Fitting a helical minibinder to a charged and aromatic surface

The site on the DUF3558 domain-containing protein from Streptomyces posed a problem of mixed chemistry. Acidic and basic side chains lay close together, interspersed with tryptophan, tyrosine and phenylalanine rings. A binder had to cover the rings without stranding the charges, and a side chain that paired with one charged neighbor risked repelling the next. All structures and outcomes described here were computed predictions, with no affinity measurements behind them.

Target sequence: MVLIMAGCSAEPSVPSMPKNVCWGVFASSSVAPLLPNGDTAKVENDRPIDVFGSERSTYCAVRIDGNSRFVAWAELRRSGKGTDWNHAARTFGSHIEAGDEAFVWDGAAASVFLCERPDLPRGLALPPSAKYIELELTADRSPKTQQTRDVLTTLMKQYVQFAKRDLKCRN

Starting binder, 65 residues: MSKEVLYVRAEALIEELAEDYGLPPNEIQALKQQLRQAANAGPQSREKLSEFLAYLKKVRRDAER

Modelled complex:
């Protein structure tokens, strides 16, 4: 009879990830508290952050066992109002100091800021009004705690700093 | 994100489409009906609302072109 040493299998944990994720913005150790336990982790980067190009949005996702559990979204907008999230964020969340306006709530953070690029040609394909950057972070299986909101706040500040730098915002 | 937050966000986005992008009233009414259907999907409502919000964001992106 063989004594089962299968109890040596790894304790539940977040699977291994590269040291930095999402265009190099986030330390994986900073994202890990937002993630559920699982067997596999995959980082999916859609495209570079440059939303002024032919595509007006991009994302990075951390998938745990095939499911997106952390998503960093970026979108070029013609409005700085944050309309779809602003009311909900004011009702259910807290203001954070990032970009022109930003909020954190349970499992999410969003920010919007003006990004001036006077060097870019403007016309029908890229109208002058398309100059606001909207960023969103979501962590759909994160704990509903202040600690989670503090993590998302820190990550959103890093995301805004990176986006302003890499999008070459001149304002 | 809770079903309540997702619903409020989707509702606000539909209003934005009406007011800022001029979608016709019949299209807005159809979107509102889809919102109600997603919200009333029982155990799947949060998932359906999340998918619908993503769809609304795509509609908005297309309208901004």
């Amino acid at each position: 009879m063989v004594l089962i040493m299968a109890g040596c299998s790894a304790e539940p944990s977040v699977p291994s990830m590269p040291k930095n994720v999402c265009w190099g913005v986030f330390a994986s150790s900073s994202v890990a508290p937002l993630l559920p336990n699982g067997d596999t982790a995959k980082v999916e980067n859609d495209r570079p952050i440059d939303v002024f190009g032919s595509e007006r949005s991009t994302y990075c996702a951390v998938r745990i066992d095939g499911n997106s559990r952390f998503v960093a979204w970026a979108e070029l907008r013609r409005s700085g109002k944050g309309t779809d999230w602003n009311h909900a964020a004011r009702t259910f969340g807290s203001h954070i100091e990032a970009g022109d306006e930003a909020f954190v709530w349970d499992g999410a953070a969003a920010s919007v800021f003006l990004c001036e690029r006077p060097d870019l040609p403007r016309g029908l394909a890229l109208p002058p009004s398309a100059k606001y950057i909207e960023l969103e972070l979501t962590a759909d299986r994160s704990p509903k705690t202040q600690q989670t909101r503090d993590v998302l706040t820190t990550l959103m500040k890093q995301y805004v700093q990176f986006a302003k730098r890499d999008l070459k915002c001149r304002n | 994100m809770s079903k309540e937050v997702l619903y409020v966000r989707a509702e606000a986005l539909i209003e934005e489409l009406a007011e800022d992008y001029g979608l016709p009233p019949n299209e807005i009414q159809a979107l509102k009906q889809q919102l109600r259907q997603a919200a009333n999907a029982g155990p799947q409502s949060r998932e359906k609302l999340s998918e619908f919000l993503a769809y609304l964001k795509k509609v908005r992106r297309d309208a901004e072109r």

The binder initially presented its first helix to the target's D84, W85, A88, F92 and W105, and its third helix to the region around W73, E75 and R77. This design was the first baseline. Each candidate was made from the best design so far and compared with it.

The first candidate changed K to Q at position 57 and E to L at position 64. Once these edits were introduced, the predicted interaction weakened sharply. The binder's K57 had formed a salt bridge with target E136, and its E64 with target R77. Neither replacement could keep such a pair, a plausible cost, although the candidate could not be placed reliably enough to inspect.

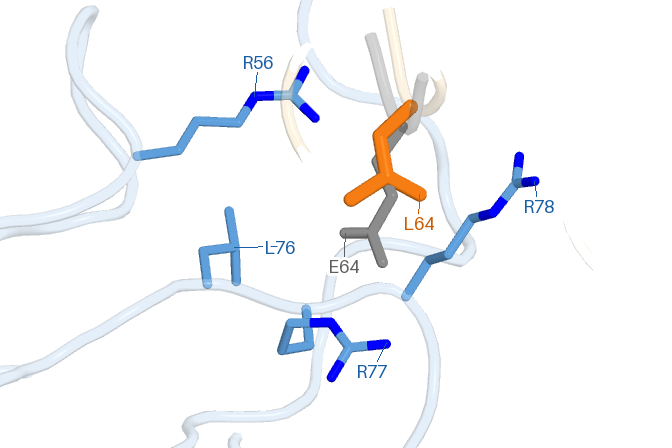
E to L at position 64 near target R56, R77 and R78, with the variant overlaid on the earlier pose; the old side chain is gray, the new one orange and the target's residues blue. Here and below, any dashes link polar atoms that lie close in one sampled model; the text goes by what most predictions agree on, which may be fewer bonds.

The notable thing about V to S at position 5, with V to I at position 8, was that it greatly weakened the modelled interaction. The valines had rested against target F92 and A88, respectively. No dependable arrangement emerged, but a small polar serine would be expected to cover a phenyl ring poorly.

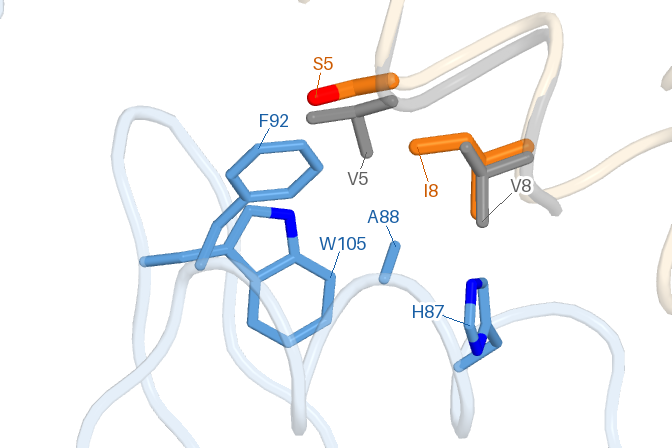
V to S at position 5 and V to I at position 8, with target H87, A88, F92 and W105.

For V to E at position 5 and R to K at position 61, predicted binding was much lower. The docking became uncertain. Glutamate may have brought an unwelcome charge toward target F92, while lysine lacked the flat guanidinium group of the arginine that had lain against target S57, W73 and E75.

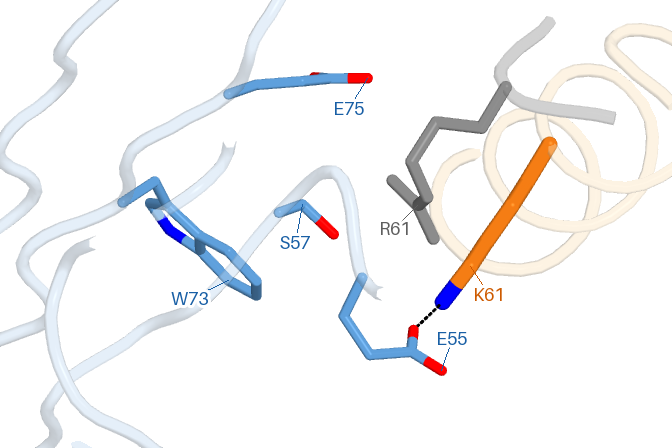
R to K at position 61, with target E55, S57, W73 and E75.

Next came V to Y at position 5 and E to R at position 64. Computed affinity worsened greatly, and no trustworthy geometry was found. Tyrosine may have been too bulky beside target F92, and arginine would have faced like charges in target R77 and R78. The starting design remained the baseline.

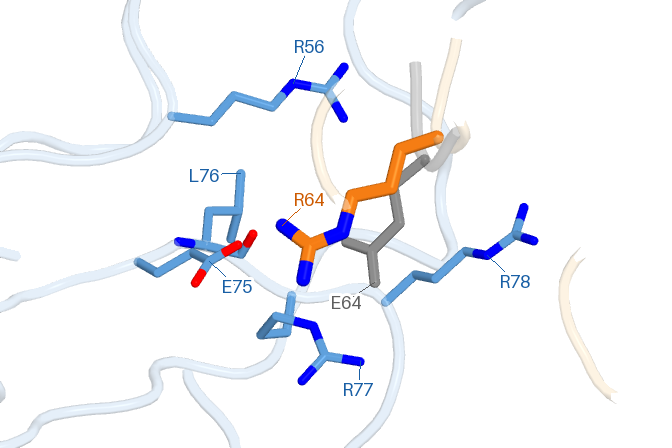
E to R at position 64 near target E75, R77 and R78, with the variant overlaid on the earlier pose.

Once R to V at position 46 and A to I at position 54 were introduced, the predicted interaction strengthened. The binder's R46 had only grazed target D140, whereas valine sat against both D140 and R141. Its A54 had made no consistent contact, whereas isoleucine reached target Y59. Branched hydrocarbon side chains probably fitted these surfaces more closely, though their contributions could not be separated.

The whole binder also shifted. Its M1 left target W105 for A108 and T138 and formed a backbone hydrogen bond with D140, while its E4 and V8 lost target F92 and A88. This candidate became the baseline, with binder R61 now paired to target D46 and E55.

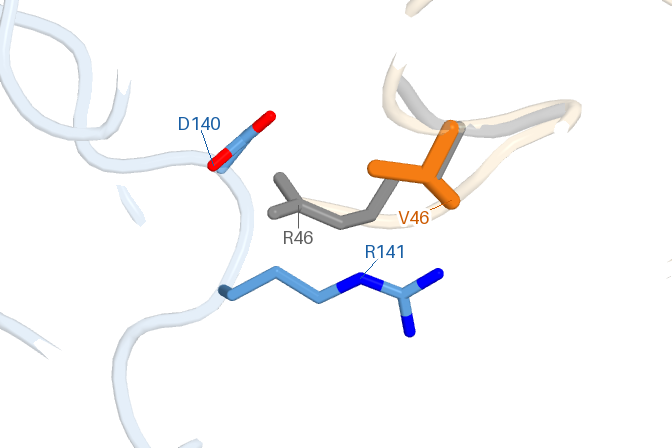
R to V at position 46 beside target D140 and R141, with the old binder overlaid on the new pose.

The main finding for R to D at position 61, with E to I at position 64, was a far weaker modelled interaction. Aspartate gained a salt bridge to target R47, but gave up the arginine's bridges to target D46 and E55 and faced E55 with a like charge. Isoleucine settled against target R56, which the glutamate had only brushed. The charge reversal seemed the likelier cost.

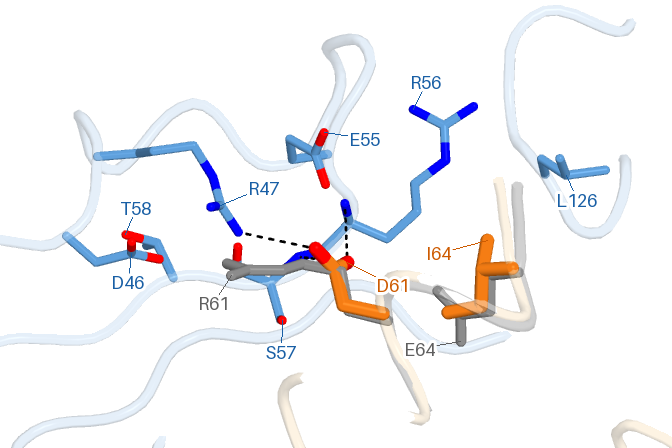
R to D at position 61 and E to I at position 64, with target D46, R47, E55, R56 and S57.

For R to F at position 9 and I to L at position 54, predicted binding was much lower. The arginine had bridged to target D84 and E136 and touched W85, and the isoleucine had met target Y59. With no credible placement for the candidate, the cause stayed open; a rigid ring or a differently branched chain might have fitted badly.

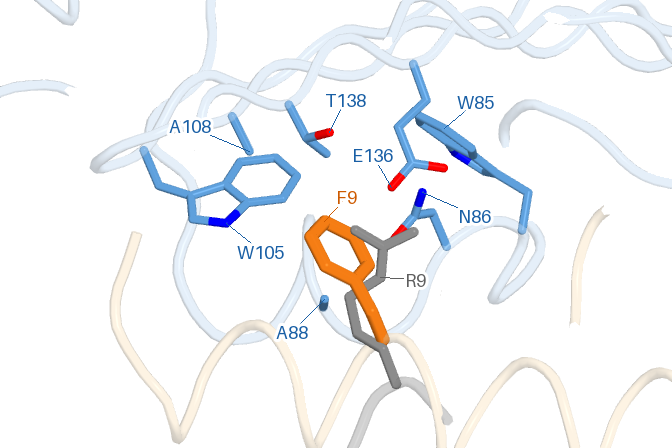
R to F at position 9, with target W85, A88, W105 and E136.

Another candidate changed M to N at position 1 and R to H at position 61. Computed affinity worsened markedly. Asparagine only skimmed target G107, giving up methionine's contacts with target A108, T138 and D140. Histidine hydrogen-bonded to target D46, but, being shorter and mostly neutral, did not reproduce arginine's salt bridges. The binder's V46 also lost target D140 and R141.

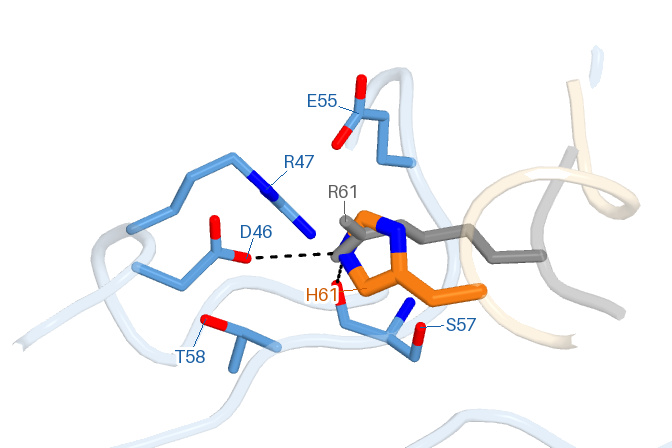
R to H at position 61, with target D46, R47, E55 and S57.

Once M to N at position 1 was combined with R to K at position 60, the predicted interaction weakened greatly. Asparagine this time hydrogen-bonded to target W105 and the D106 backbone, again abandoning methionine's site. Lysine kept the arginine's bridge to target E75 but not to D84, and the binder's E16 lost target R77. The new polar contacts apparently did not repay these losses.

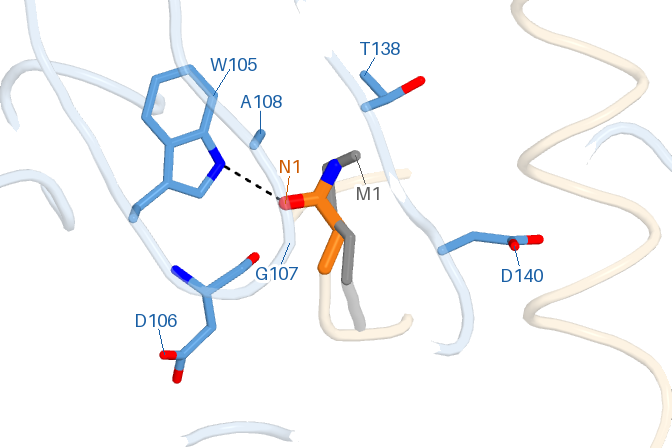
M to N at position 1, with target W105, D106, A108, T138 and D140.

What stood out about S to K at position 50, with R to K at position 60, was a much weaker modelled interaction. The serine had been tucked against target D140 and hydrogen-bonded to it, and the arginine had paired with target E75 and D84. The candidate's position was unresolved, but a long lysine may have crowded D140 despite their complementary charges.

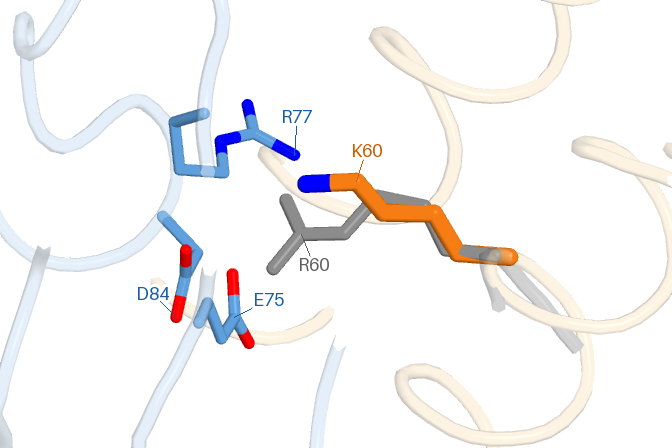
R to K at position 60 near target E75, R77 and D84, with the variant overlaid on the earlier pose.

For R to M at position 9 and L to I at position 13, predicted binding was higher. Methionine surrendered the arginine's salt bridges to target D84 and E136 and lay against target W105 instead. Isoleucine touched target D84 as leucine had, and the binder's E64 gained a bridge to target R78.

A flexible nonpolar chain may have suited the tryptophan where phenylalanine perhaps could not, and the binder's K57 and R60 supplied positive charge to those target acids. Neither edit was tested alone, and both were carried into the new baseline.

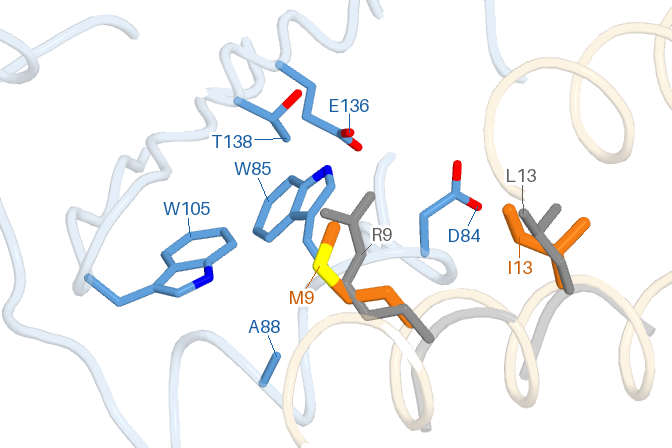
R to M at position 9 and L to I at position 13, with target D84, W85, W105 and E136.

There followed I to M at position 13 and I to V at position 54. Computed affinity worsened. Methionine preserved the contact with target D84, but valine only grazed target W73, where isoleucine had covered both Y59 and W73. A chain one carbon shorter probably fell short of the rings.

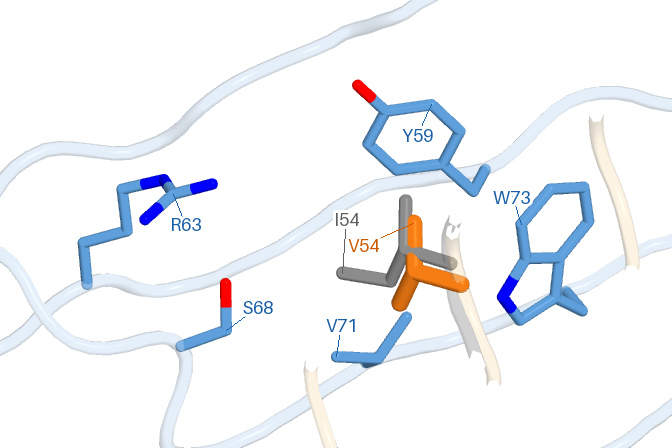
I to V at position 54, with target Y59, V71 and W73.

Once V to A at position 46 and R to E at position 65 were introduced, the predicted interaction weakened. Alanine scarcely reached target D140 and lost R141, and the binder's P43 lost its backbone hydrogen bond to that arginine. Glutamate escaped the old repulsion from target R47, but forfeited the bridge to target E55 and found no lasting partner. Either loss could have mattered.

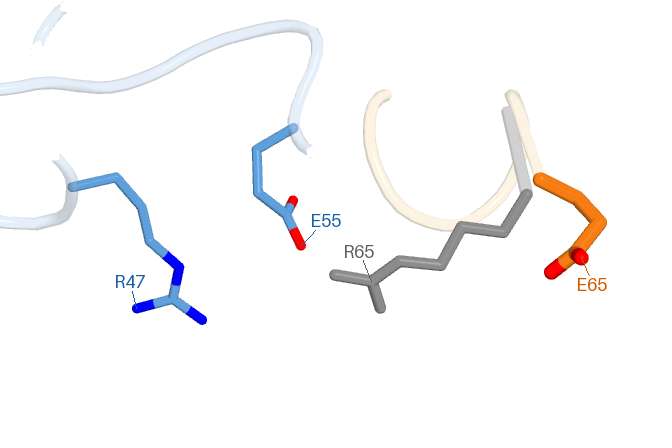
R to E at position 65, with target R47 and E55.

The point to note about E to K at position 16, with K to E at position 57, was that it severely weakened the modelled interaction. The new lysine paired with target E75 but faced R77, formerly a salt-bridge partner, with a like charge. The new glutamate stayed against target W73 but lost the bridges to D84 and E136. The binder shifted, suggesting that charge placement mattered even with net charge unchanged.

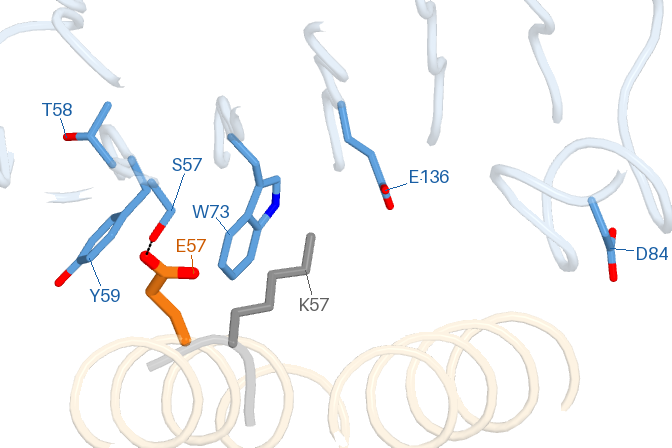
K to E at position 57, with target Y59, W73, D84 and E136.

For E to D at position 16 and P to E at position 43, predicted binding was about steady. Aspartate retained the bridge to target R77 and the contact with T83. The hydrogen bond from position 43 to target R141 survived, presumably because it used the binder's backbone. The baseline was kept.

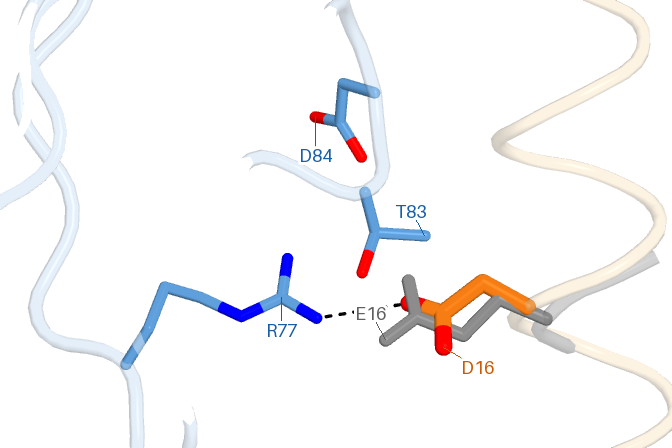
E to D at position 16, with target R77, T83 and D84.

A further candidate changed E to I at position 16 and V to A at position 46. Computed affinity worsened greatly. Isoleucine lay against target T83 and D84 but could not pair with R77, while alanine lost valine's hold on target D140 and R141. Relieving the repulsion between the glutamate and target D84 was apparently insufficient compensation.

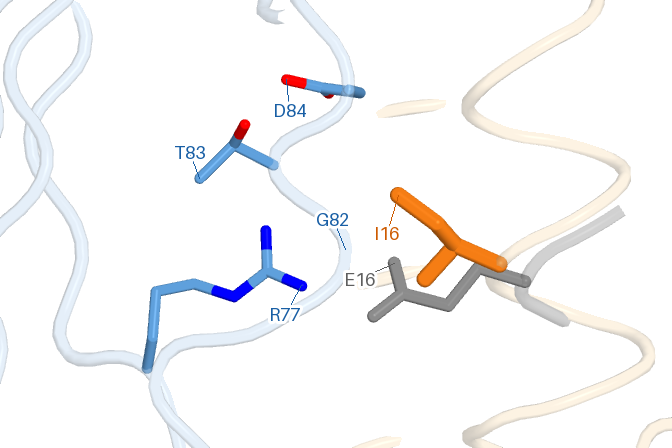
E to I at position 16, with target R77, T83 and D84.

Once M to Y at position 1 and K to W at position 57 were introduced, the predicted interaction weakened sharply, with no reliable docking. Methionine had fitted against target G107, A108 and T138, and lysine had run along target W73 while pairing with D84 and E136. Large rings may have crowded both sites, and tryptophan removed the charge.

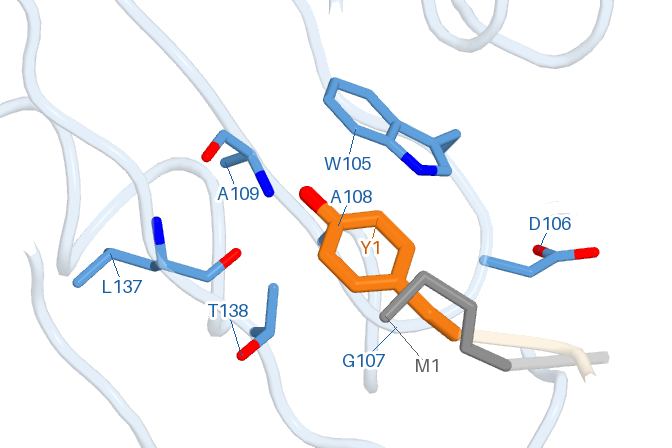
M to Y at position 1 near target G107, A108 and T138, with the variant overlaid on the earlier pose.

The thing to know about V to L at position 8, with R to K at position 60, was that it left the modelled interaction essentially unchanged. Leucine added target A88 to valine's contact with H87, and lysine kept the bridges to target E75 and D84. This suggested that the earlier losses with lysine at 60 owed more to the accompanying edits. The baseline stood.

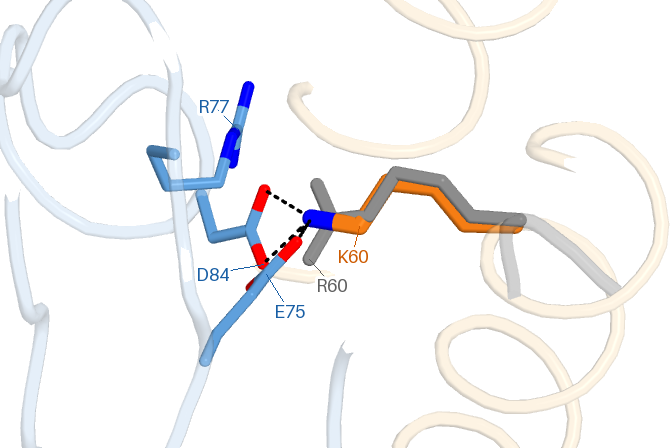
R to K at position 60, with target E75, R77 and D84.

For V to A at position 46 and K to R at position 58, predicted binding was lower. Arginine reproduced lysine's hydrogen bond and contact with target Y59. Alanine again withdrew from target D140 and R141, and the binder's P43 again lost its hydrogen bond, making position 46 the likelier cause.

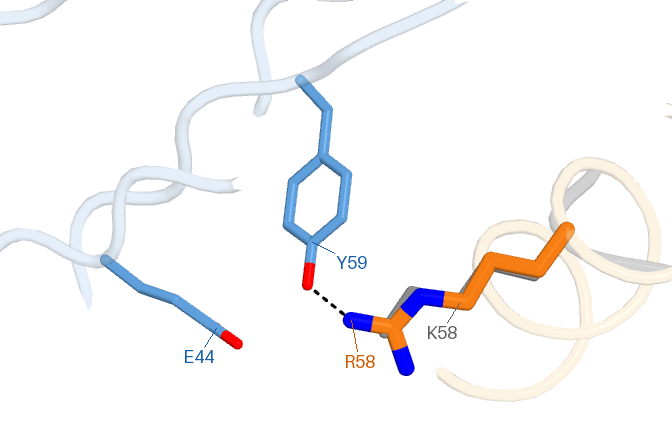
K to R at position 58, with target E44 and Y59.

The best design was therefore the baseline carrying R to M at position 9, L to I at position 13, R to V at position 46 and A to I at position 54. Its predicted binding was far better than that of the start, and its interface was modelled with confidence.

Final binder: MSKEVLYVMAEAIIEELAEDYGLPPNEIQALKQQLRQAANAGPQSVEKLSEFLIYLKKVRRDAER

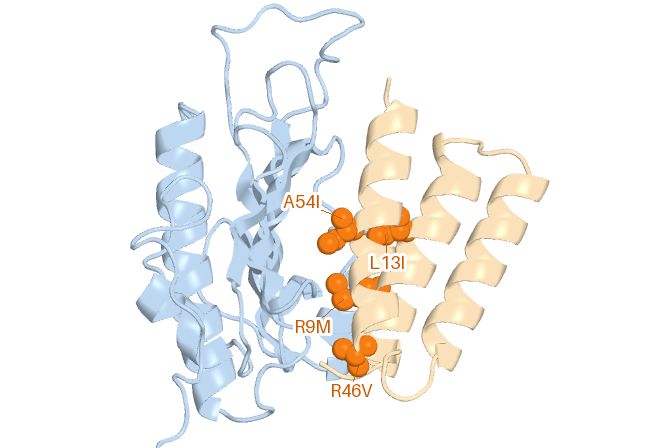
The final complex, with the target pale blue, the binder pale orange and the side chains that differ from the start as orange spheres.

The predictions favored nonpolar side chains of well-matched size: binder M1 against target A108 and T138, V5 against F92, M9 against W105, I13 against D84, V46 against D140 and R141, and I54 across Y59 and W73. Around these they favored a small hydrogen-bonding serine at binder position 50 and specifically placed charges: an acid at 16 for target R77, lysine at 57 for D84 and E136, a base at 60 for E75 and D84, arginine at 61 for D46 and E55, and glutamate at 64 for R78.

Because the edits came in pairs, these preferences remained inferences. The predictions argued against shrinking the binder's side chains at 46 or 54, placing asparagine at 1, introducing aromatic rings at 1, 5, 9 or 57, and removing or reversing the charges at 16, 57, 61 and 64.